# Shaping a minibinder against a CBS domain protein

The binder covers a largely helical surface of a CBS domain-containing protein from Eubacteriales, where hydrophobic side chains lie among charged ones and beside a loop. The binder itself has 65 residues and three helices.

Target sequence: MNIFSILIPKHTLTYLNANDPLDQAVAFLLGATYTAIPVVDDQGRYVGIASEGDFLRAVMEHGRENLAKYKVADIVNKDEGAKVLNTVEKDEIMERILDRNFLCVVDDRDCFIGIITRKSIILYLKN

Starting binder: METYEELRERFLEEFRRLRREGRKPQWKNFTRKERLDFFRSLLEAPEEERKETEKEYLEAMEAAQ

Modelled complex:
Amino acid sequence: MNIFSILIPKHTLTYLNANDPLDQAVAFLLGATYTAIPVVDDQGRYVGIASEGDFLRAVMEHGRENLAKYKVADIVNKDEGAKVLNTVEKDEIMERILDRNFLCVVDDRDCFIGIITRKSIILYLKN
Amino acid sequence: METYEELRERFLEEFRRLRREGRKPQWKNFTRKERLDFFRSLLEAPEEERKETEKEYLEAMEAAQ
């Protein structure tokens, strides 16, 4: 299996920067209707995943009026288990995707290049 | 179709249930769609209603410590 056959590339995705203010990030996430979103740093390296629940918890704990005082970095989950290298083998992909909605793919510099979803795998296998 | 008020009350009842069990508020028993709908509705709610929901959450957090 060629990973690029199932990769949903970064340039087609919504993702966040760890330094984004939370109020801006909330608007972005809700506008895109995603429940979880990849987070990168200023160099494009993988930082983690932020979910709607992480944002909701921040709103409940800090109040909507205070979200601009916080950054995505303050709520992101590192989640190394969701991260795979672009050289990942089929068997590892299939094993890891059982427990997750998607995997975050990085290159050898830890730069985020896209995601793999259950849907993208299924569509590949149907062909 | 479930209204915002009905969904909000289900979340608050779950927080109260967990509180009675000595547990912190959480939303694992709701679907992702329900959590997202609650989140949107919370941010769009009148300030008074949002503050009441936030207050119930914080009180439940403190009681569980």

All structures and binding outcomes here come from computation, not measurement. Substitutions are always in the binder, and each trial is compared with the running best, initially the starting design.

## Helix 2 and the hydrophobic patch

Q: What does Arg35→Ser + Leu42→Ala + Arg50→Gln do?

A: It is predicted to be strongly deleterious, with no reliable bound structure. Binder Arg35 and Arg50 form salt bridges with target Glu52 and Glu65, which neutral replacements cannot keep. Alanine also shortens a side chain that skims target Leu56, Val59 and Met60.

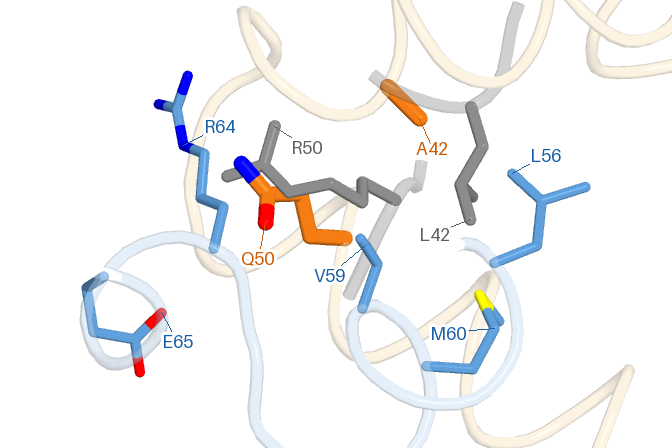
Arg50→Gln and Leu42→Ala near target Leu56, Met60, Arg64 and Glu65, with old side chains gray, new ones orange and target residues blue. Only one of the repeated predictions is pictured each time, with dashes for its possible hydrogen bonds; only those that persist from model to model count as bonds in the text.

Q: How does Phe39→Leu + Thr53→Lys fare?

A: The pair is expected to hurt. In helix 2, Phe39 nestles against target Val26, Leu30, Phe55, Leu56 and Val59; the smaller leucine misses Leu30 and Val59. In helix 3, lysine gives up threonine's contact with target Met60. Binder Arg40 also loses its hydrogen bond to the target backbone, and gains elsewhere apparently fail to compensate.

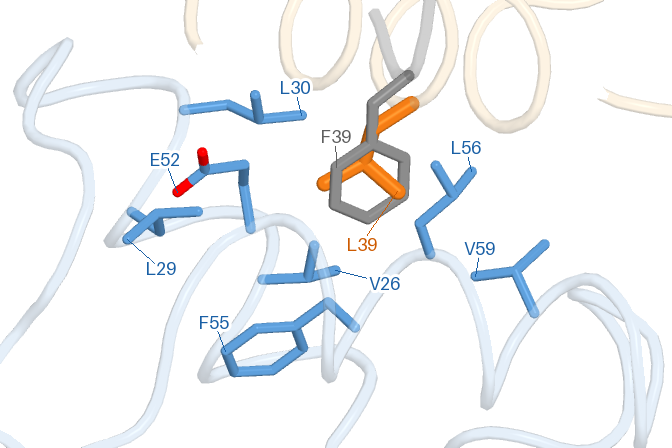
Phe39→Leu among target Val26, Leu30, Phe55, Leu56 and Val59.

Q: And Phe39→Gln + Leu42→Trp + Tyr57→Arg?

A: This is expected to hurt badly, and the binder's placement becomes uncertain. Glutamine brings a polar group to the hydrophobic patch, tryptophan may crowd its edge, and arginine replaces a ring resting on target Met60.

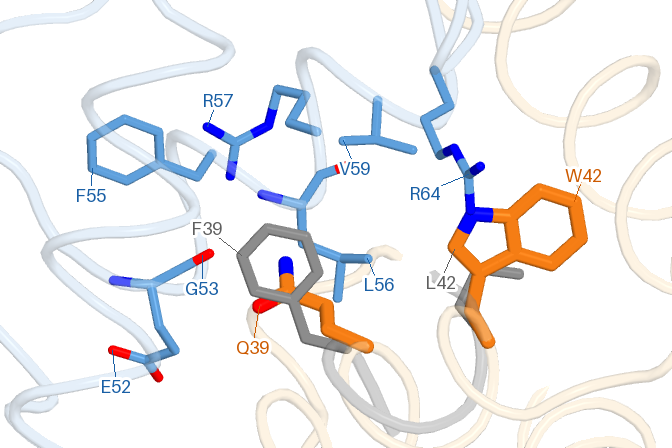
Phe39→Gln and Leu42→Trp, overlaid on the earlier pose, near target Phe55, Leu56 and Val59.

Q: What follows from Trp27→Arg + Leu36→Arg + Arg40→Tyr?

A: The set is predicted to be highly deleterious, leaving no trustworthy complex. Trp27, in a binder loop, lies against target Gly53, Leu56 and Arg57, so arginine there might be repelled. Helix 2 also loses the leucine touching target Thr33 and Glu52, and the arginine bonded to target Leu30's backbone.

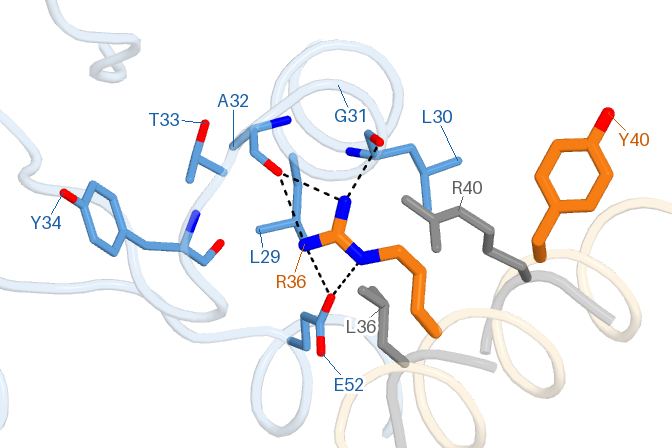
Leu36→Arg and Arg40→Tyr beside target Leu30, Thr33 and Glu52.

Q: What about Leu43→Lys + Tyr57→Phe?

A: These are expected to hurt greatly, and no clear binding arrangement emerges. Binder Leu43 touches target Val59 and Arg64, where lysine would set a positive charge beside both a hydrophobic and a positive group. That seems harsher than removing tyrosine's hydroxyl, though neither is tested alone.

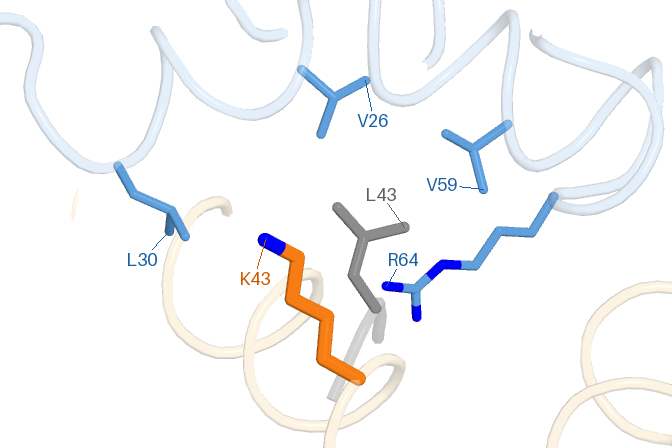
Leu43→Lys near target Val26, Leu30, Val59 and Arg64.

Q: How does Leu36→Ile + Phe39→Met + Thr53→Lys compare?

A: It is predicted to be strongly deleterious, without a dependable docking position. The two helix 2 substitutions stay hydrophobic, so shape may matter: isoleucine branches near the backbone, and methionine is more flexible than a ring. Lysine again displaces the threonine beside target Met60.

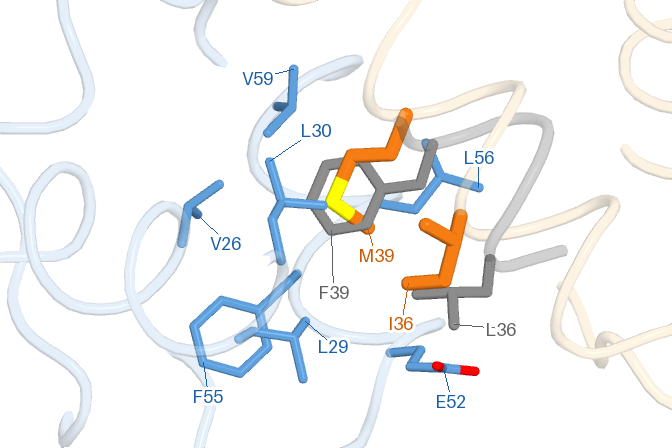
Phe39→Met and Leu36→Ile facing target Val26, Leu30, Glu52 and Phe55.

Q: What happens with Tyr4→Trp + Phe39→Leu + Ser41→Thr?

A: This is predicted to be strongly beneficial and becomes the running best. Binder Leu39 now reaches target Val26, Leu30, Phe55 and Leu56, while binder Leu42 settles against target Val59 and binder Leu43 against target Val26. The smaller side chain may let its neighbours approach, but it also appears in an earlier losing pair. Positions 4 and 41 make no lasting target contact, so any contribution is probably indirect.

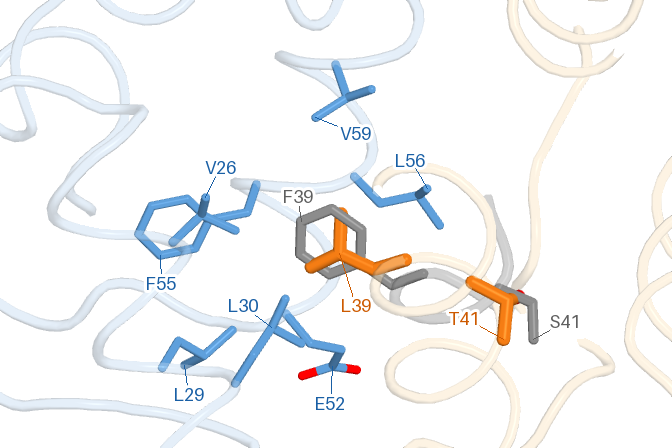
Phe39→Leu and Ser41→Thr, with target Val26, Leu30, Phe55 and Leu56.

## The loops, helix 3 and the area around target Met60

Q: What is the effect of Phe11→Leu + Gln26→Glu + Ala45→Gly?

A: The trio is expected to hurt considerably. Binder Phe11 in helix 1 and Ala45 in a loop lose faint contacts with target Leu56 and Arg64, respectively, and binder Arg50 no longer leans on target Arg64. Position 26 stays clear of the target. These small changes hardly explain the drop.

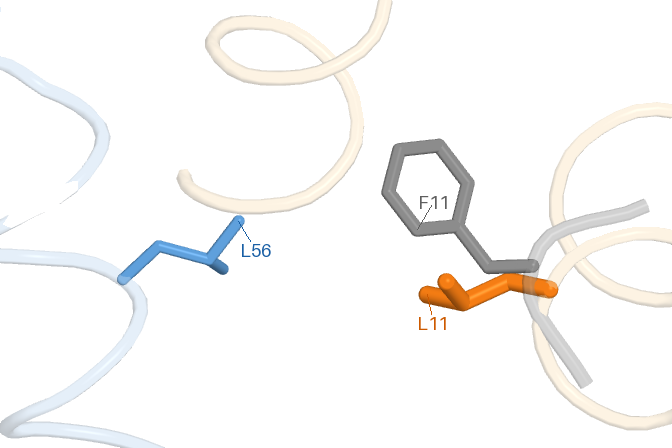
Phe11→Leu near target Leu56.

Q: And Ala45→Gly + Glu54→Leu?

A: The pair is predicted to be very deleterious, with the complex left undefined. Binder Glu54 touches target Met60 and sits near the like-charged target Glu65, so leucine looks chemically reasonable. Glycine might loosen the loop, but the contacts offer no explanation.

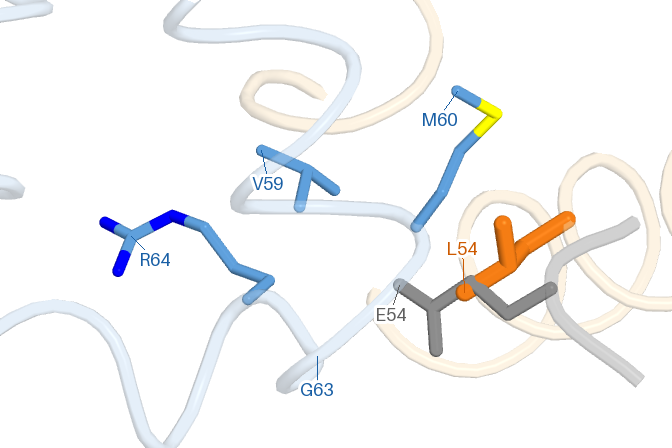
Glu54→Leu beside target Val59, Met60 and Arg64.

Q: Where does Leu36→Ile + Arg50→Val + Glu54→Asp lead?

A: It is expected to hurt severely, and no convincing placement is found. Binder Leu36 touches target Leu30 and Glu52, Arg50 lies along target Arg64, and Glu54 meets target Met60. The replacements all favor helices less and may reach these partners poorly.

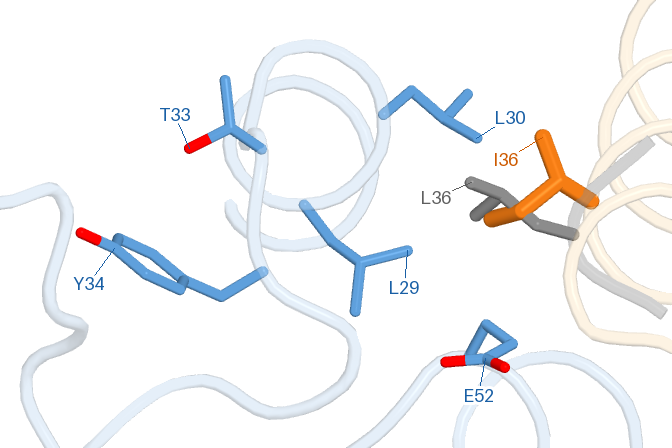
Leu36→Ile near target Leu30, Thr33, Tyr34 and Glu52.

Q: What of Leu43→Gln + Glu54→Tyr + Tyr57→Met?

A: Together they are predicted to be strongly deleterious, and the binding mode is unresolved. Polar glutamine probably suits target Val26 and Val59 less than leucine does. The other substitutions reshape the face of helix 3 that meets target Met60.

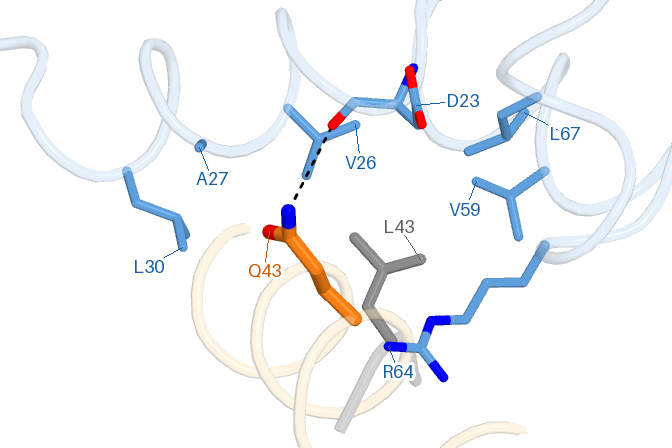
Leu43→Gln among target Val26, Leu30, Val59 and Arg64.

Q: What does Glu14→Leu + Glu54→Leu bring?

A: The pair is expected to help, and is carried forward. Binder Leu54 keeps the contact with target Met60 without a negative charge near target Glu65; position 14 stays off the interface. The binder shifts: its Trp4 and Arg8 reach target Met60, and Arg8 hydrogen-bonds to that residue's backbone. Meanwhile binder Phe15 leaves target Met60, and binder Trp27 leaves target Leu56 and Arg57. Since Glu54→Leu also occurs in a losing pair, context evidently matters.

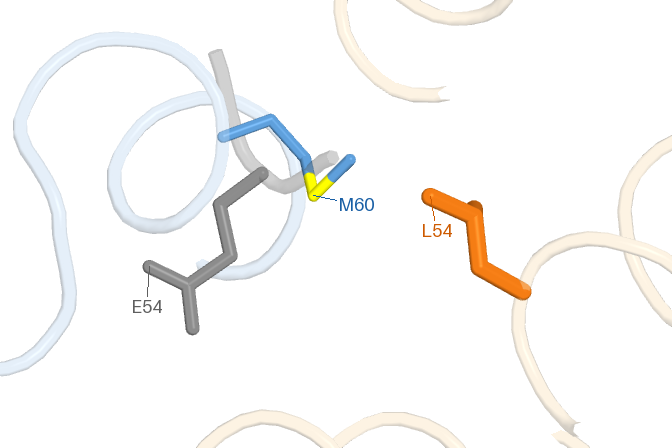
Glu54→Leu at target Met60, with the two binders superimposed.

Q: How does Arg35→Ser + Arg50→Glu + Leu54→Phe turn out?

A: It is predicted to be highly deleterious, giving no credible complex. Serine again removes the salt bridge to target Glu52, and phenylalanine may crowd target Met60. Glutamate could in principle attract target Arg64, but any such benefit is hidden.

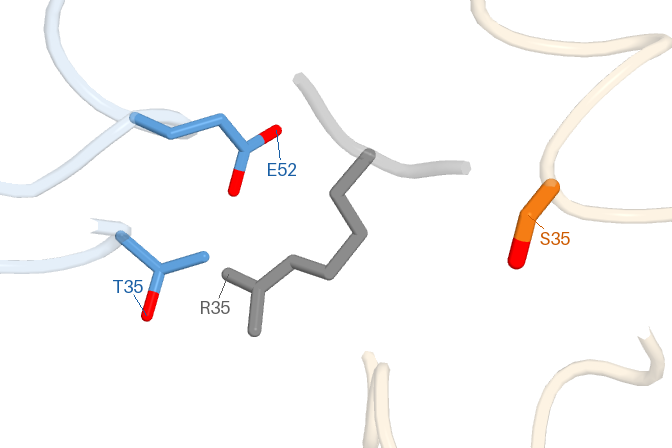
Arg35→Ser, overlaid on the earlier pose, near target Thr35 and Glu52.

Q: And Arg40→Phe + Leu43→Thr + Arg50→Trp?

A: These are expected to hurt badly, with the binder's position in doubt. Threonine offers target Val26 and Val59 less hydrophobic surface, while rigid rings replace the flexible arginines lying against target Leu30 and Arg64.

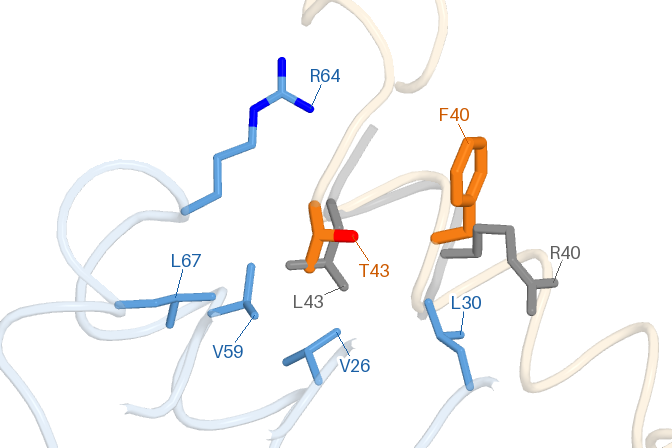
Leu43→Thr and Arg40→Phe near target Val26, Leu30, Val59 and Arg64.

## Helix 1 and its neighbours

Q: What does Leu7→Ala + Glu59→Lys change?

A: The pair is predicted to be strongly deleterious, and no reliable arrangement results. Neither binder residue has a persistent target contact, so the interface gives no explanation. The binder's own fold might suffer.

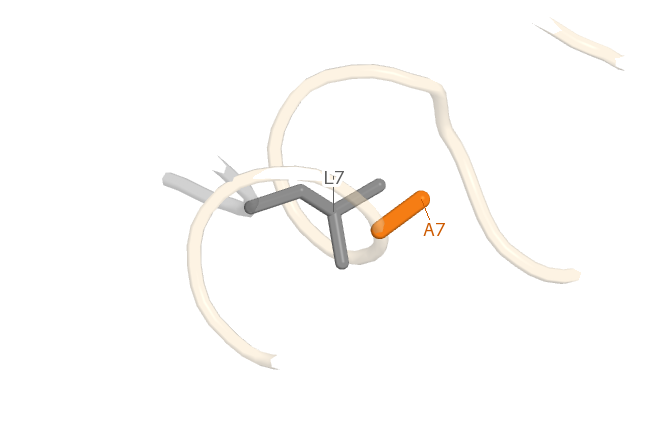
Leu7→Ala, overlaid on the earlier pose, with no target residue close enough to draw.

Q: What comes of Arg8→Phe + Phe11→Pro + Arg35→Lys?

A: This is expected to hurt greatly, leaving the docking unsettled. Phenylalanine cannot reproduce binder Arg8's hydrogen bonds to the backbone of target Met60 and Glu61. Proline may disrupt helix 1 where it meets target Leu56 and Met60. Lysine keeps the charge facing target Glu52, with different geometry.

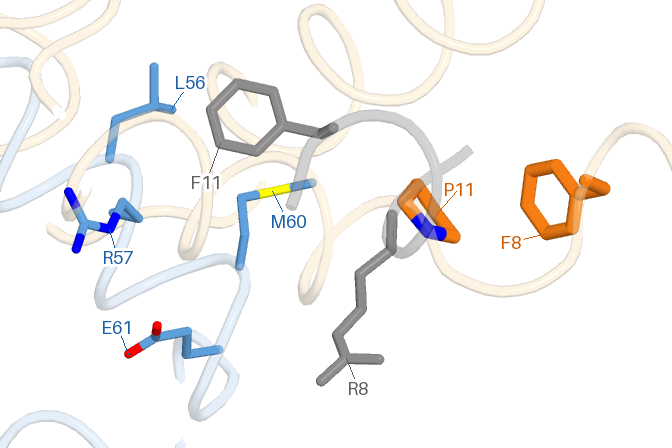
Arg8→Phe and Phe11→Pro, overlaid on the earlier pose, near target Leu56, Met60 and Glu61.

Q: How about Leu12→Glu + Leu39→Phe?

A: They are predicted to be very deleterious, with no well-defined complex. Binder Leu12 touches target Met60 and Glu61, so glutamate risks charge repulsion. Phenylalanine occupies position 39 in the starting design but may fit the shifted interface less well.

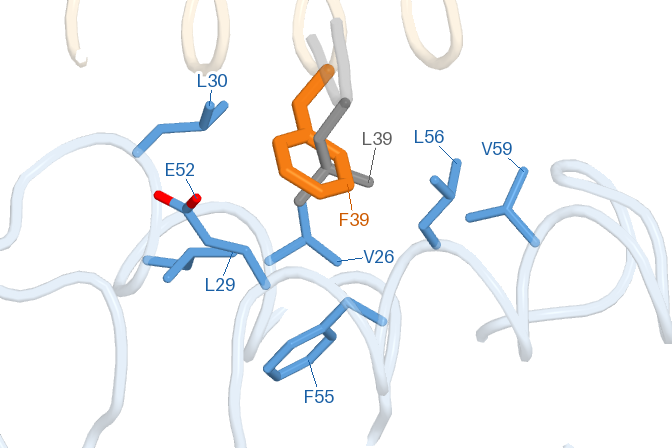
Leu39→Phe among target Val26, Leu30, Phe55 and Leu56.

Q: What does Phe11→Leu + Trp27→Ala + Ala45→Gly do?

A: The set is predicted to be beneficial and is kept. Binder Leu11 retains target Met60 but releases target Leu56, which binder Tyr57 now touches and binder Phe38 leaves. Alanine drops Trp27's remaining contact, with target Gly53, while Gly45 preserves a backbone hydrogen bond to target Arg64. The contacts do not clearly explain the gain, and both Phe11→Leu and Ala45→Gly appear in earlier losing trials.

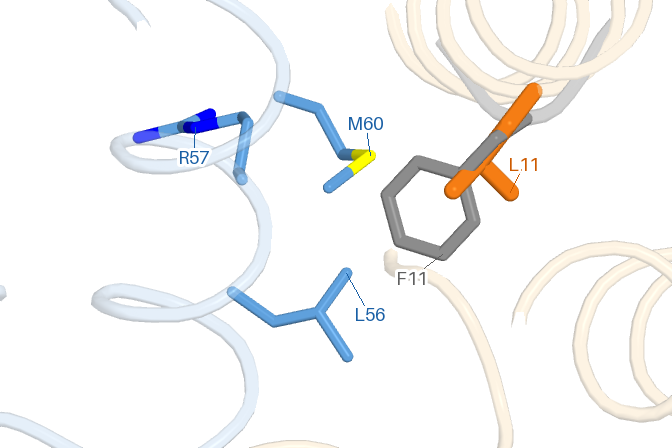
Phe11→Leu near target Leu56, Arg57 and Met60.

## The whole interface

The best design overall carries Tyr4→Trp + Phe11→Leu + Glu14→Leu + Trp27→Ala + Phe39→Leu + Ser41→Thr + Ala45→Gly + Glu54→Leu. It is predicted to bind far better than the start, with a confidently modelled interface.

Final binder: METWEELRERLLELFRRLRREGRKPQAKNFTRKERLDFLRTLLEGPEEERKETLKEYLEAMEAAQ

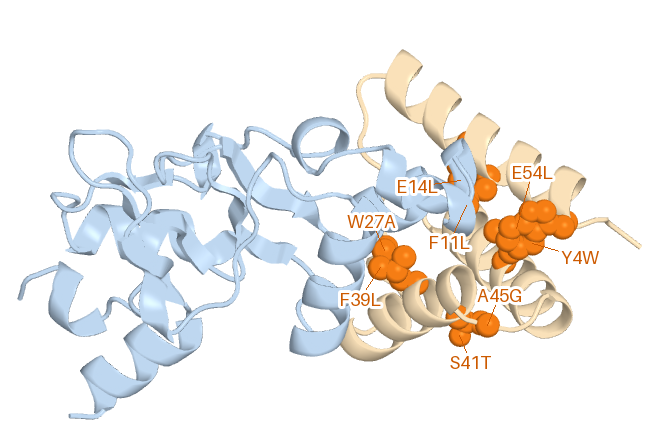
The final complex, with the target pale blue, the binder pale orange and side chains that differ from the start as orange spheres.

The predictions favor two hydrophobic areas of contact. Binder leucines 36, 39 and 43 cover the patch formed by target Val26, Leu30, Phe55 and Leu56. Binder Trp4 and leucines 11, 12, 42 and 54 surround target Met60, with binder Phe15 and Tyr57 on nearby target Leu56.

Around these, they favor binder Arg8 and Arg40 for hydrogen bonds to the target backbone, and binder Arg35 beside target Glu52. Target Arg64 meets the binder's backbone at positions 43 and 45 and forms a salt bridge with binder Glu47.

They disfavor combinations that put polar side chains at binder positions 12, 39 or 43, replace Leu36, or remove the arginines at 8, 35, 40 or 50. Because every trial changes several residues, these preferences are inferences, and the same substitution can fare differently in different company.